Biochemist: Which surface of the target, elongation factor 1-beta from Methanomicrobiaceae, does this antibody Fv cover?

Target: MGDVAVIIKIMPTSPEVDLDALQALIKEKLPGTQDLVVEPIGFGLSSLKAAIVVPDAEGSTEEAEATLRGLEGVESAEIVSVTLT

Starting Fv: VH: QVQLQQSGPRLVRPSQTLSLTCAISGDSITTRYQVWSWIRQSPSRGLEWLGRTIYYRRWYNDYAVSVKSRITVNPDTSRNQFTLQLNSVTPEDTALYYCARMQETPSALFAFYIDYWGQGTLVTVSS VL: QSALTQPASVSGSPGQSITISCTGTSSDVSRLDDVNWYQQHPDKAPKVLLYEVSKRPSGVSSRFSGSKSGNTASLTISGLQAEDQADYHCSSYGSSEPFVFGGGTKLTVL

Co-folded model of the target and the binder:
């Protein structure tokens, strides 16, 4: 029927991860990516927050989360919100 | 008309857990895409967002970095309410605590505003 | 660092227009398409005045208007009334958290 935007907070494995490269990889693996924001968290560390459009269907948000968890350079990925498109 | 009614103790000892409840009337806690939040206000730090929970097929949480290690927001669908638990409190946690309903803004994926506030609960953390 | 800066206080006389600024220091706040304003009377919870810079919820007087220019959002109150004496808070998406507030502005009506 419609789509939803899932908001996922992503922690890189280390401060040395190339965040520009990671953002490009996220867009490649998840073409529904609408926005990516780098969020500094202190001491040279940053996280990413991604807004990813997925179908409004059971399991679709979890599939996006699992894809992100499998990427090189990602320590964790956690869904923090789901919003209307 | 949506109303948010807060309850909970006003005095908490250092190292204990602060626990507050927000009861919702005029809306359901599981209404799709509604965001249920806790905010606090102190003279030294002003208004601070603490955390939120949202229902979409299951519950999702997000918490402010400054409290993430100590905070839990728990929905209770059977009572149509949600709670704040803040562990290991110190006097710096003394504040006026509000629950709130937040709306995402129509044109932005990361933006919110608060359309309903609870009445506020002043919590003092002291020995 | 603080994401949103407001003046600590402003004042005006009945019937005047006053403006309260909210200035961002990060790229997220410099867009300012999602700045919100809240009014808070003493001993009461805040209430929303404006969202998305300039949109008014139902029941908010047209005397309250909002704008932005560059990295500064502004709340303008026209036809100032004694009941407008309150604290005013801006909020927006922040660089480190999804929801941040400015430091607040106390409006005194003289």
């Amino acid at each position: 029927m419609g789509d939803v935007a899932v908001i996922i907070k992503i922690m890189p494995t280390s401060p040395e991860v190339d965040l520009d490269a990671l953002q490009a990889l996220i867009k490649e693996k998840l073409p529904g990516t609408q926005d990516l924001v780098v969020e500094p968290i202190g001491f040279g560390l940053s996280s990413l927050k991604a807004a990813i459009v997925v179908p409004d269907a059971e399991g679709s948000t979890e599939e996006a989360e699992a894809t992100l968890r499998g990427l090189e350079g990602v320590e964790s990925a956690e869904i923090v919100s789901v919003t209307l498109t | 008309q949506v109303q948010l009614q807060q309850s909970g103790p006003r005095l908490v000892r250092p190292s204990q857990t602060l626990s507050l409840t927000c009861a919702i009337s005029g809306d359901s806690i599981t209404t799709r895409y509604q965001v249920w939040s806790w905010i606090r206000q102190s003279p030294s730090r002003g208004l601070e967002w603490l955390g939120r929970t949202i229902y979409y097929r299951r519950w999702y949480n997000d918490y402010a970095v400054s409290v993430k290690s100590r905070i839990t927001v728990n929905p209770d669908t059977s009572r149509n309410q949600f709670t704040l638990q803040l562990n290991s409190v110190t006097p710096e946690d003394t504040a006026l605590y509000y629950c709130a309903r937040m709306q995402e803004t129509p044109s932005a994926l990361f933006a919110f505003y608060i359309d309903y506030w609870g009445q506020g609960t002043l919590v003092t953390v002291s020995s | 660092q603080s994401a949103l800066t407001q003046p600590a206080s402003v004042s005006g006389s009945p019937g005047q227009s006053i403006t309260i600024s909210c200035t961002g220091t990060s790229s997220d706040v410099s867009r300012l398409d999602d700045v919100n304003w809240y009014q808070q009377h003493p001993d009461k919870a805040p209430k929303v005045l404006l969202y998305e810079v300039s949109k008014r919820p139902s029941g908010v007087s047209s005397r309250f208007s909002g704008s932005k220019s560059g990295n500064t959002a502004s709340l303008t109150i026209s036809g100032l009334q004694a009941e407008d004496q309150a604290d005013y808070h801006c909020s927006s998406y922040g660089s480190s958290e999804p929801f941040v507030f400015g430091g607040g502005t106390k409006l005194t009506v003289l």

Structural biologist: It covers a face of strands, including target V4, I7 and I79 to L84, and an acidic loop and helix carrying target D56, E58 and E62. Numbering is sequential along each chain, and antibody residues are marked heavy or light. All structures and binding changes here are computed predictions, unconfirmed by measurement.

Biochemist: Each design is built on and compared with the best so far, the incumbent. Is heavy Y33->N with light S96->N a gain or a loss for binding?

Structural biologist: A predicted gain, and both substitutions carry forward. In CDR-H1, heavy Y33 lies against target V4, T83 and L84; asparagine keeps only L84 but hydrogen-bonds to its backbone. In CDR-L3, light N96 turns a glancing contact into hydrogen bonds with target E39, P40 and S47. Either could be responsible.

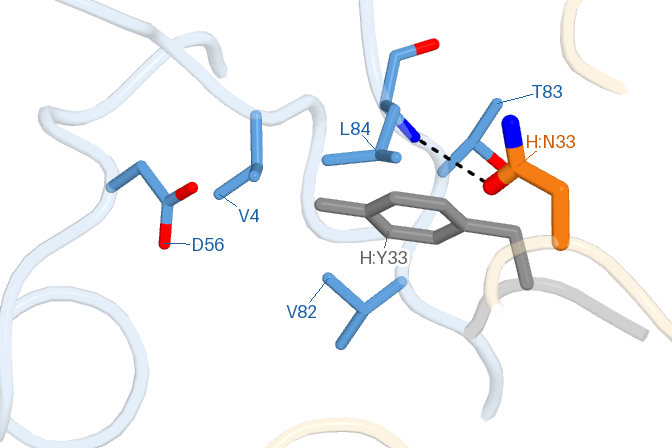
Heavy Y33->N beside target V4, T83 and L84, with the old side chain gray, the new one orange and target residues blue. Throughout, dashed lines are the polar contacts of just the one model drawn; the text counts only contacts that most of the models share.

Biochemist: Up, down or flat: binding after heavy Y56->S with light R31->K?

Structural biologist: Far down in the prediction, with no reliable bound structure. Heavy Y56, in CDR-H2, rests on target V4, T61 and V82 and hydrogen-bonds to D56, whereas light R31 only grazes target D35. I suspect the lost ring, though the pair cannot establish that.

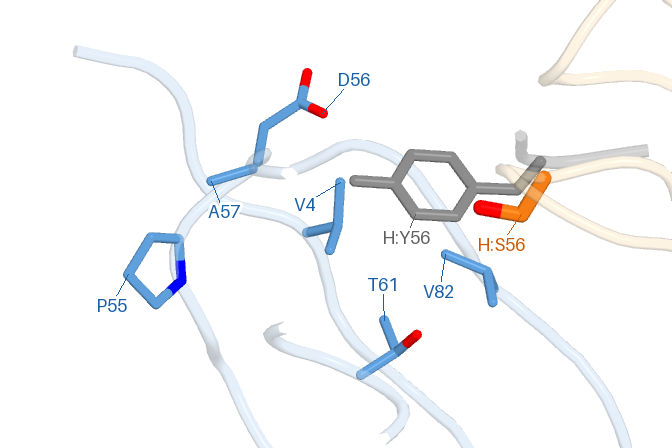
Heavy Y56->S, overlaid on the earlier pose, near target V4, D56, T61 and V82.

Biochemist: Is complex formation favoured or disfavoured by heavy F112->Y with light S95->D?

Structural biologist: Favoured, as modelled, making this the incumbent. Heavy 112 only brushes target S81 with either ring. Light 95 goes from skimming target P40 to a backbone hydrogen bond with K49. Elsewhere, heavy R52 gains hydrogen bonds to target V80 and S81, while losses include the salt bridge from heavy R32 to target D56. Neither substitution earns sole credit.

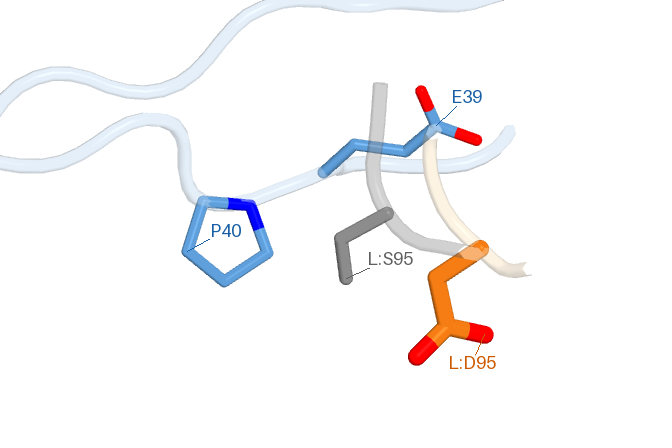
Light S95->D near target E39 and P40.

Biochemist: Predict the consequence of heavy I54->W with heavy N61->L for target engagement.

Structural biologist: Much weaker predicted engagement, without a trustworthy pose. Heavy I54 sits against target S81, and heavy N61 scarcely reaches target E78 to V80. Tryptophan may be too bulky there, but that is inference.

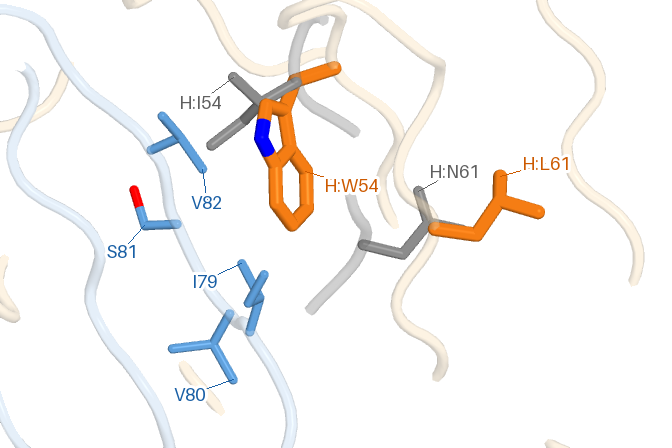
Heavy I54->W and heavy N61->L beside target I79 to V82.

Biochemist: Is the reversion heavy N33->Y a gain or a loss?

Structural biologist: A large predicted loss. Tyrosine covers target V4 and V82 to L84 but gives up asparagine's hydrogen bonds to T83 and L84. Heavy R52 also loses its bonds to target V80 and S81. The added packing apparently fails to compensate.

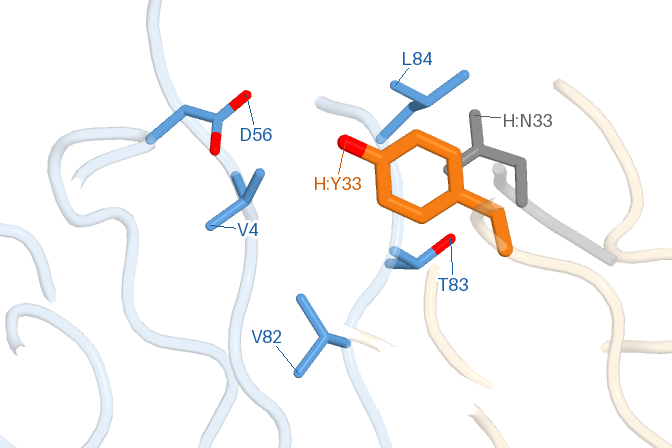
Heavy N33->Y beside target V4, V82, T83 and L84.

Biochemist: Up, down or flat after heavy Y56->F with heavy E104->D?

Structural biologist: Computed binding is sharply down. Heavy F56 still meets target V4, T61 and V82, but loses L84 and has no hydroxyl to offer D56. The shorter heavy D104 keeps the hydrogen bond to target T83 but loses the packing against it. Either conservative change could be costly.

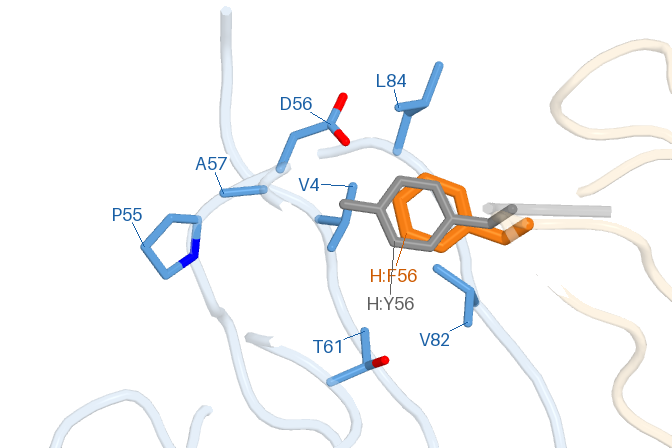
Heavy Y56->F among target V4, D56, T61 and V82.

Biochemist: Does heavy N33->Y with light D95->N favour or disfavour the complex?

Structural biologist: It is predicted to disfavour it. Tyrosine again trades hydrogen bonds for packing, and heavy R52 again lets go of target V80 and S81. Light N95 loses the backbone bond to target K49 and hardly reaches E39 and P40.

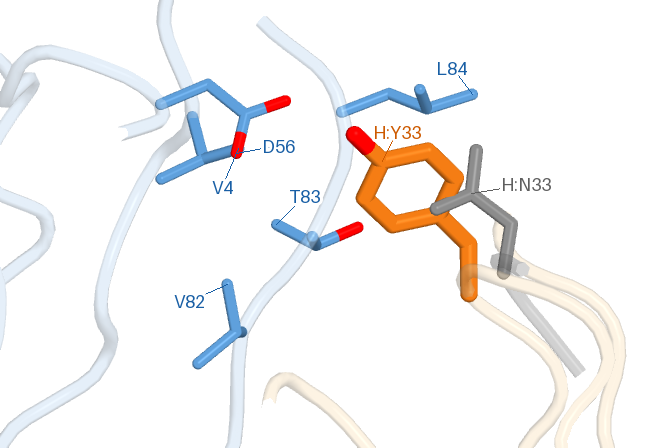
Heavy N33->Y near target V4 and V82 to L84.

Biochemist: What should heavy R57->A with heavy R58->H do to engagement?

Structural biologist: Weaken it greatly, by prediction, leaving no dependable pose. In the incumbent, heavy R57 forms a salt bridge with target D56 and lies along A57 and E58, while heavy R58 pairs with target E62. Alanine and a mostly neutral histidine probably leave this acidic patch without matching charge.

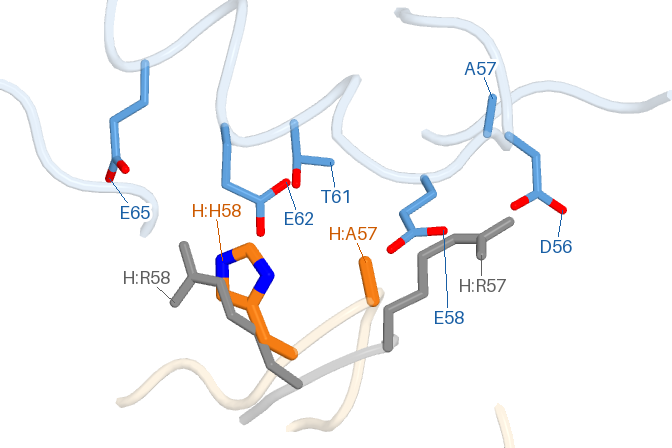
Heavy R57->A and heavy R58->H, overlaid on the earlier pose, near target D56, E58, E62 and E65.

Biochemist: Is light N96->S a gain or a loss?

Structural biologist: A predicted wash, so the incumbent keeps asparagine. Serine loses the hydrogen bond to the backbone of target P40 and only skims E39 and K49. That bond seems dispensable, suggesting that heavy 33 mattered more in the first design.

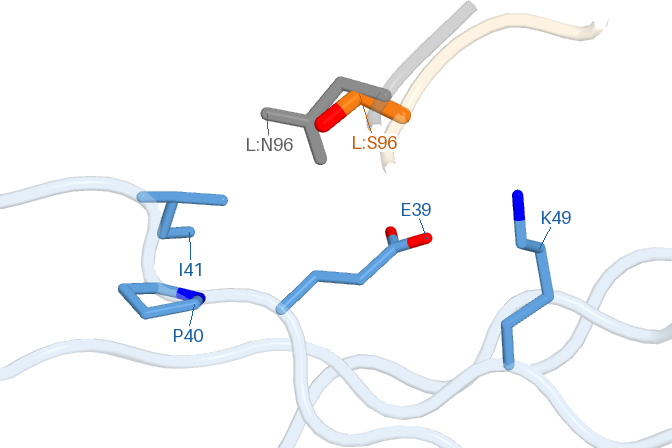
Light N96->S near target E39, P40 and K49.

Biochemist: Up, down or flat after heavy F110->N?

Structural biologist: Far down, as computed. In CDR-H3, heavy F110 spans target A5 to I7 and S81 to T83, while asparagine reaches only I7. A small polar side chain presumably cannot replace a broad hydrophobic ring across these strands.

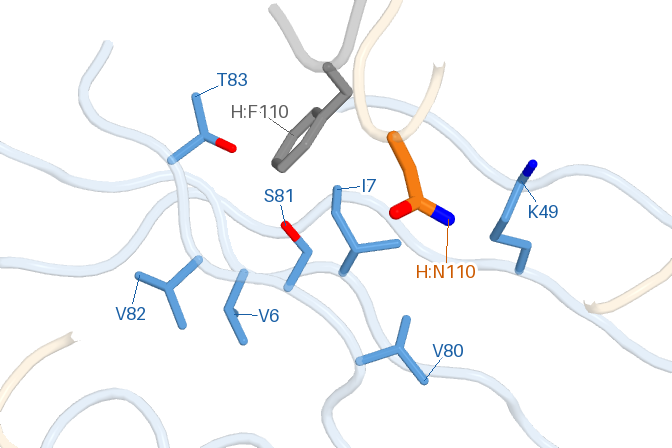
Heavy F110->N beside target V6, I7 and S81 to T83.

Biochemist: Is the complex favoured or disfavoured by heavy R32->S with heavy R57->S?

Structural biologist: Strongly disfavoured in the prediction, with no credible placement. Heavy R32 leans on target L84 in the incumbent, and heavy R57 pairs with target D56. Serine lacks both reach and charge. Heavy R57 is again a suspect, but again is not changed alone.

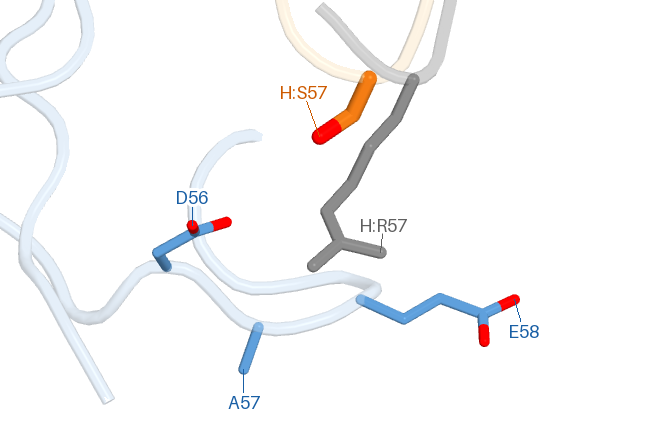
Heavy R57->S, overlaid on the earlier pose, beside target D56, A57 and E58.

Biochemist: Predict engagement after heavy Y56->T alone.

Structural biologist: I expect it to be much weaker, and no convincing complex emerges. This isolates heavy Y56. Threonine has a hydroxyl but is probably too short to reach target D56 or fill the space among V4, T61, V82 and L84.

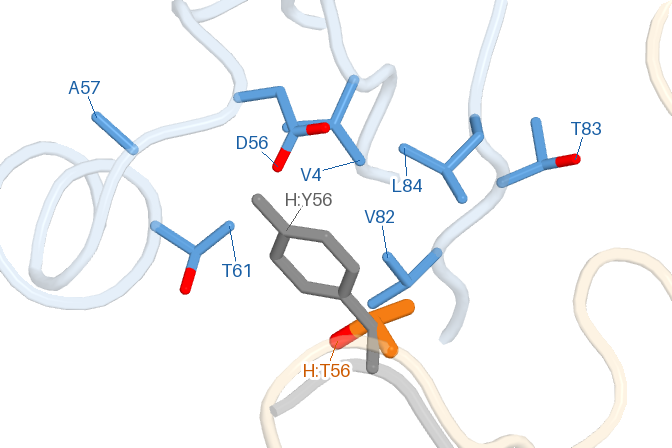
Heavy Y56->T, overlaid on the earlier pose, among target V4, D56, T61, V82 and L84.

Biochemist: Gain or loss for light D95->L with light N96->F?

Structural biologist: Neither, as predicted; the incumbent stays. Hydrogen bonds to target K49 and P40 give way to packing, with light L95 on target D35 and light F96 across target I7, D35 to V37 and K49 to A51. Heavy K68 also approaches the like-charged target K9. These changes may offset one another.

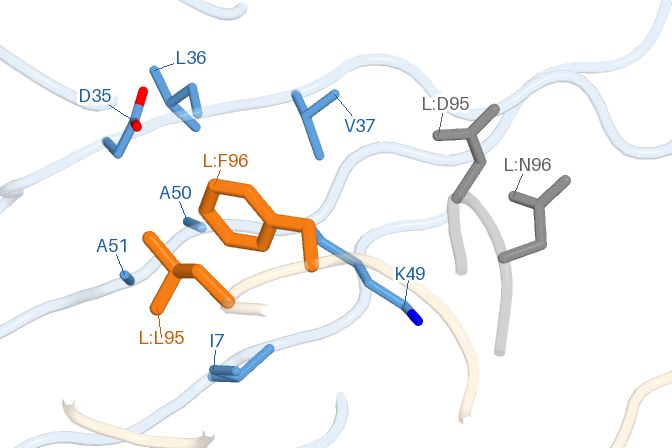
Light D95->L and light N96->F, with the old binder overlaid on the new pose, near target I7, D35, V37 and K49.

Biochemist: Up, down or flat after heavy F110->Y?

Structural biologist: Modelled binding is down. Tyrosine keeps target I7, meets K49 and hydrogen-bonds to D35, but leaves A5, V6 and S81 to T83. Heavy R52 loses its bonds to target V80 and S81 too. The hydroxyl may draw the ring away from a better seat.

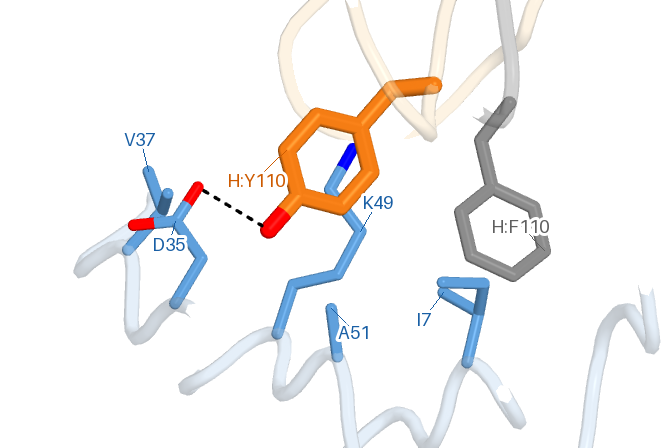
Heavy F110->Y, with the old binder overlaid on the new pose, near target I7, D35 and K49.

Biochemist: Is complex formation favoured or disfavoured by heavy E104->T with light D95->R?

Structural biologist: Disfavoured, as computed. Heavy T104 still touches target T83 but no longer hydrogen-bonds to it. Light R95 rests on target P40 instead of bonding to K49. Either lost bond could contribute.

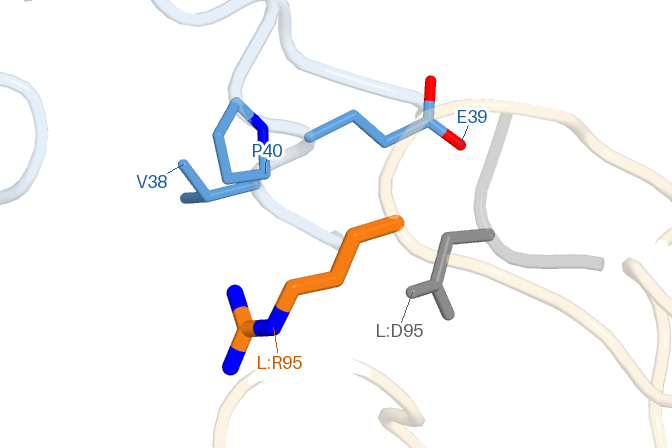
Light D95->R beside target V38, E39 and P40.

Biochemist: What is the consequence of heavy R58->K for engagement?

Structural biologist: Weaker predicted engagement. The salt bridge to target E62 survives, so that contact does not explain it. Elsewhere, heavy N33 and heavy R52 lose hydrogen bonds to target T83 and S81, respectively. Arginine's shape may help position the loop.

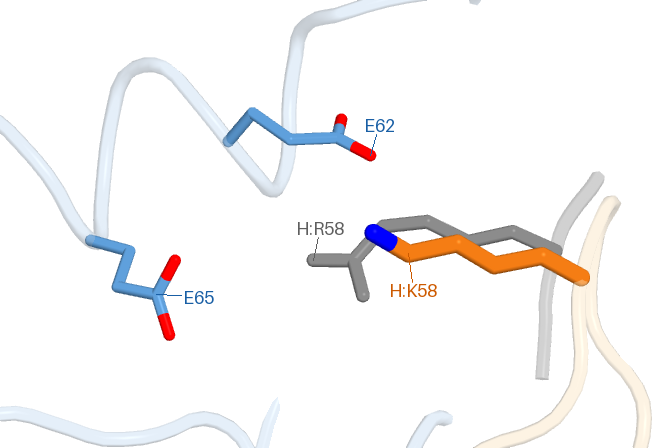
Heavy R58->K beside target E62 and E65.

Biochemist: Is heavy N33->F a gain or a loss?

Structural biologist: A predicted gain, giving a new incumbent. Phenylalanine gives up asparagine's hydrogen bonds and covers target V4 and V82 to L84, while heavy R32 regains its salt bridge to target D56. Tyrosine does all that too, yet only with phenylalanine does heavy R52 keep its bonds to target V80 and S81. I infer that the patch suits a ring but accommodates the extra hydroxyl poorly.

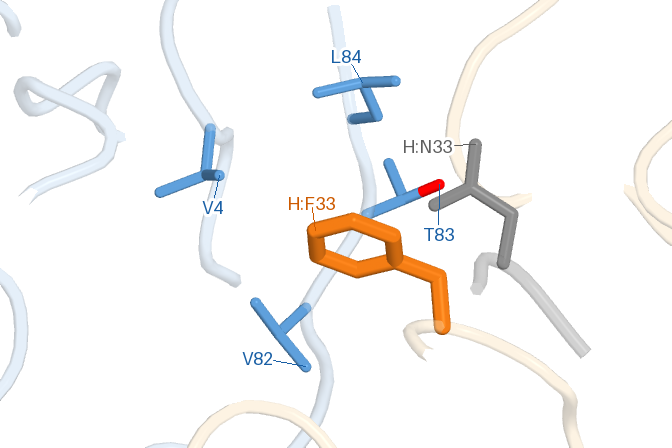
Heavy N33->F against target V4, V82, T83 and L84.

Biochemist: Which design is best overall?

Structural biologist: This one, predicted to bind far better than the start, with a confidently modelled interface. Relative to the start, it carries heavy Y33->F, heavy F112->Y, light S95->D and light S96->N.

Final Fv: VH: QVQLQQSGPRLVRPSQTLSLTCAISGDSITTRFQVWSWIRQSPSRGLEWLGRTIYYRRWYNDYAVSVKSRITVNPDTSRNQFTLQLNSVTPEDTALYYCARMQETPSALFAYYIDYWGQGTLVTVSS VL: QSALTQPASVSGSPGQSITISCTGTSSDVSRLDDVNWYQQHPDKAPKVLLYEVSKRPSGVSSRFSGSKSGNTASLTISGLQAEDQADYHCSSYGDNEPFVFGGGTKLTVL

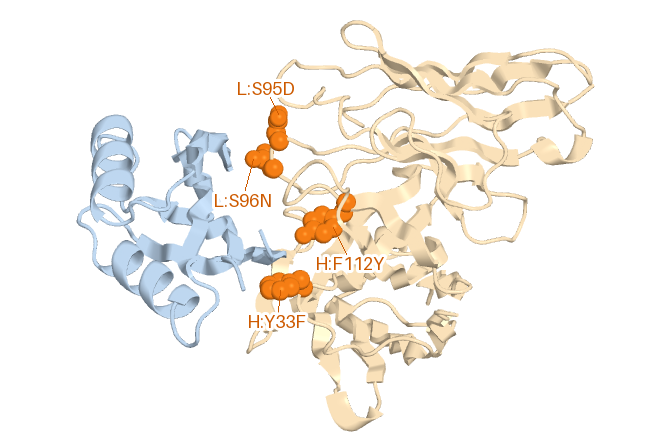
The final complex, with the target pale blue, the binder pale orange and side chains that differ from the start as orange spheres.

Biochemist: What does this target want from a binder?

Structural biologist: The predictions favour heavy-chain rings on the strands: phenylalanine at heavy 33 and heavy 110, and tyrosine at heavy 56, where the hydroxyl reaches target D56. They favour arginines at heavy 57 and heavy 58 facing the acidic loop and helix, though only heavy 58 is varied alone. Hydrogen bonds from heavy R52 to target V80 and S81, and from heavy E104 to target T83, accompany the best designs. Light 96 is more tolerant.

They argue against shrinking heavy 56 or heavy 110, adding a ring hydroxyl at heavy 33 or heavy 110, stripping the CDR-H2 arginines, or treating lysine as arginine's equal at heavy 58.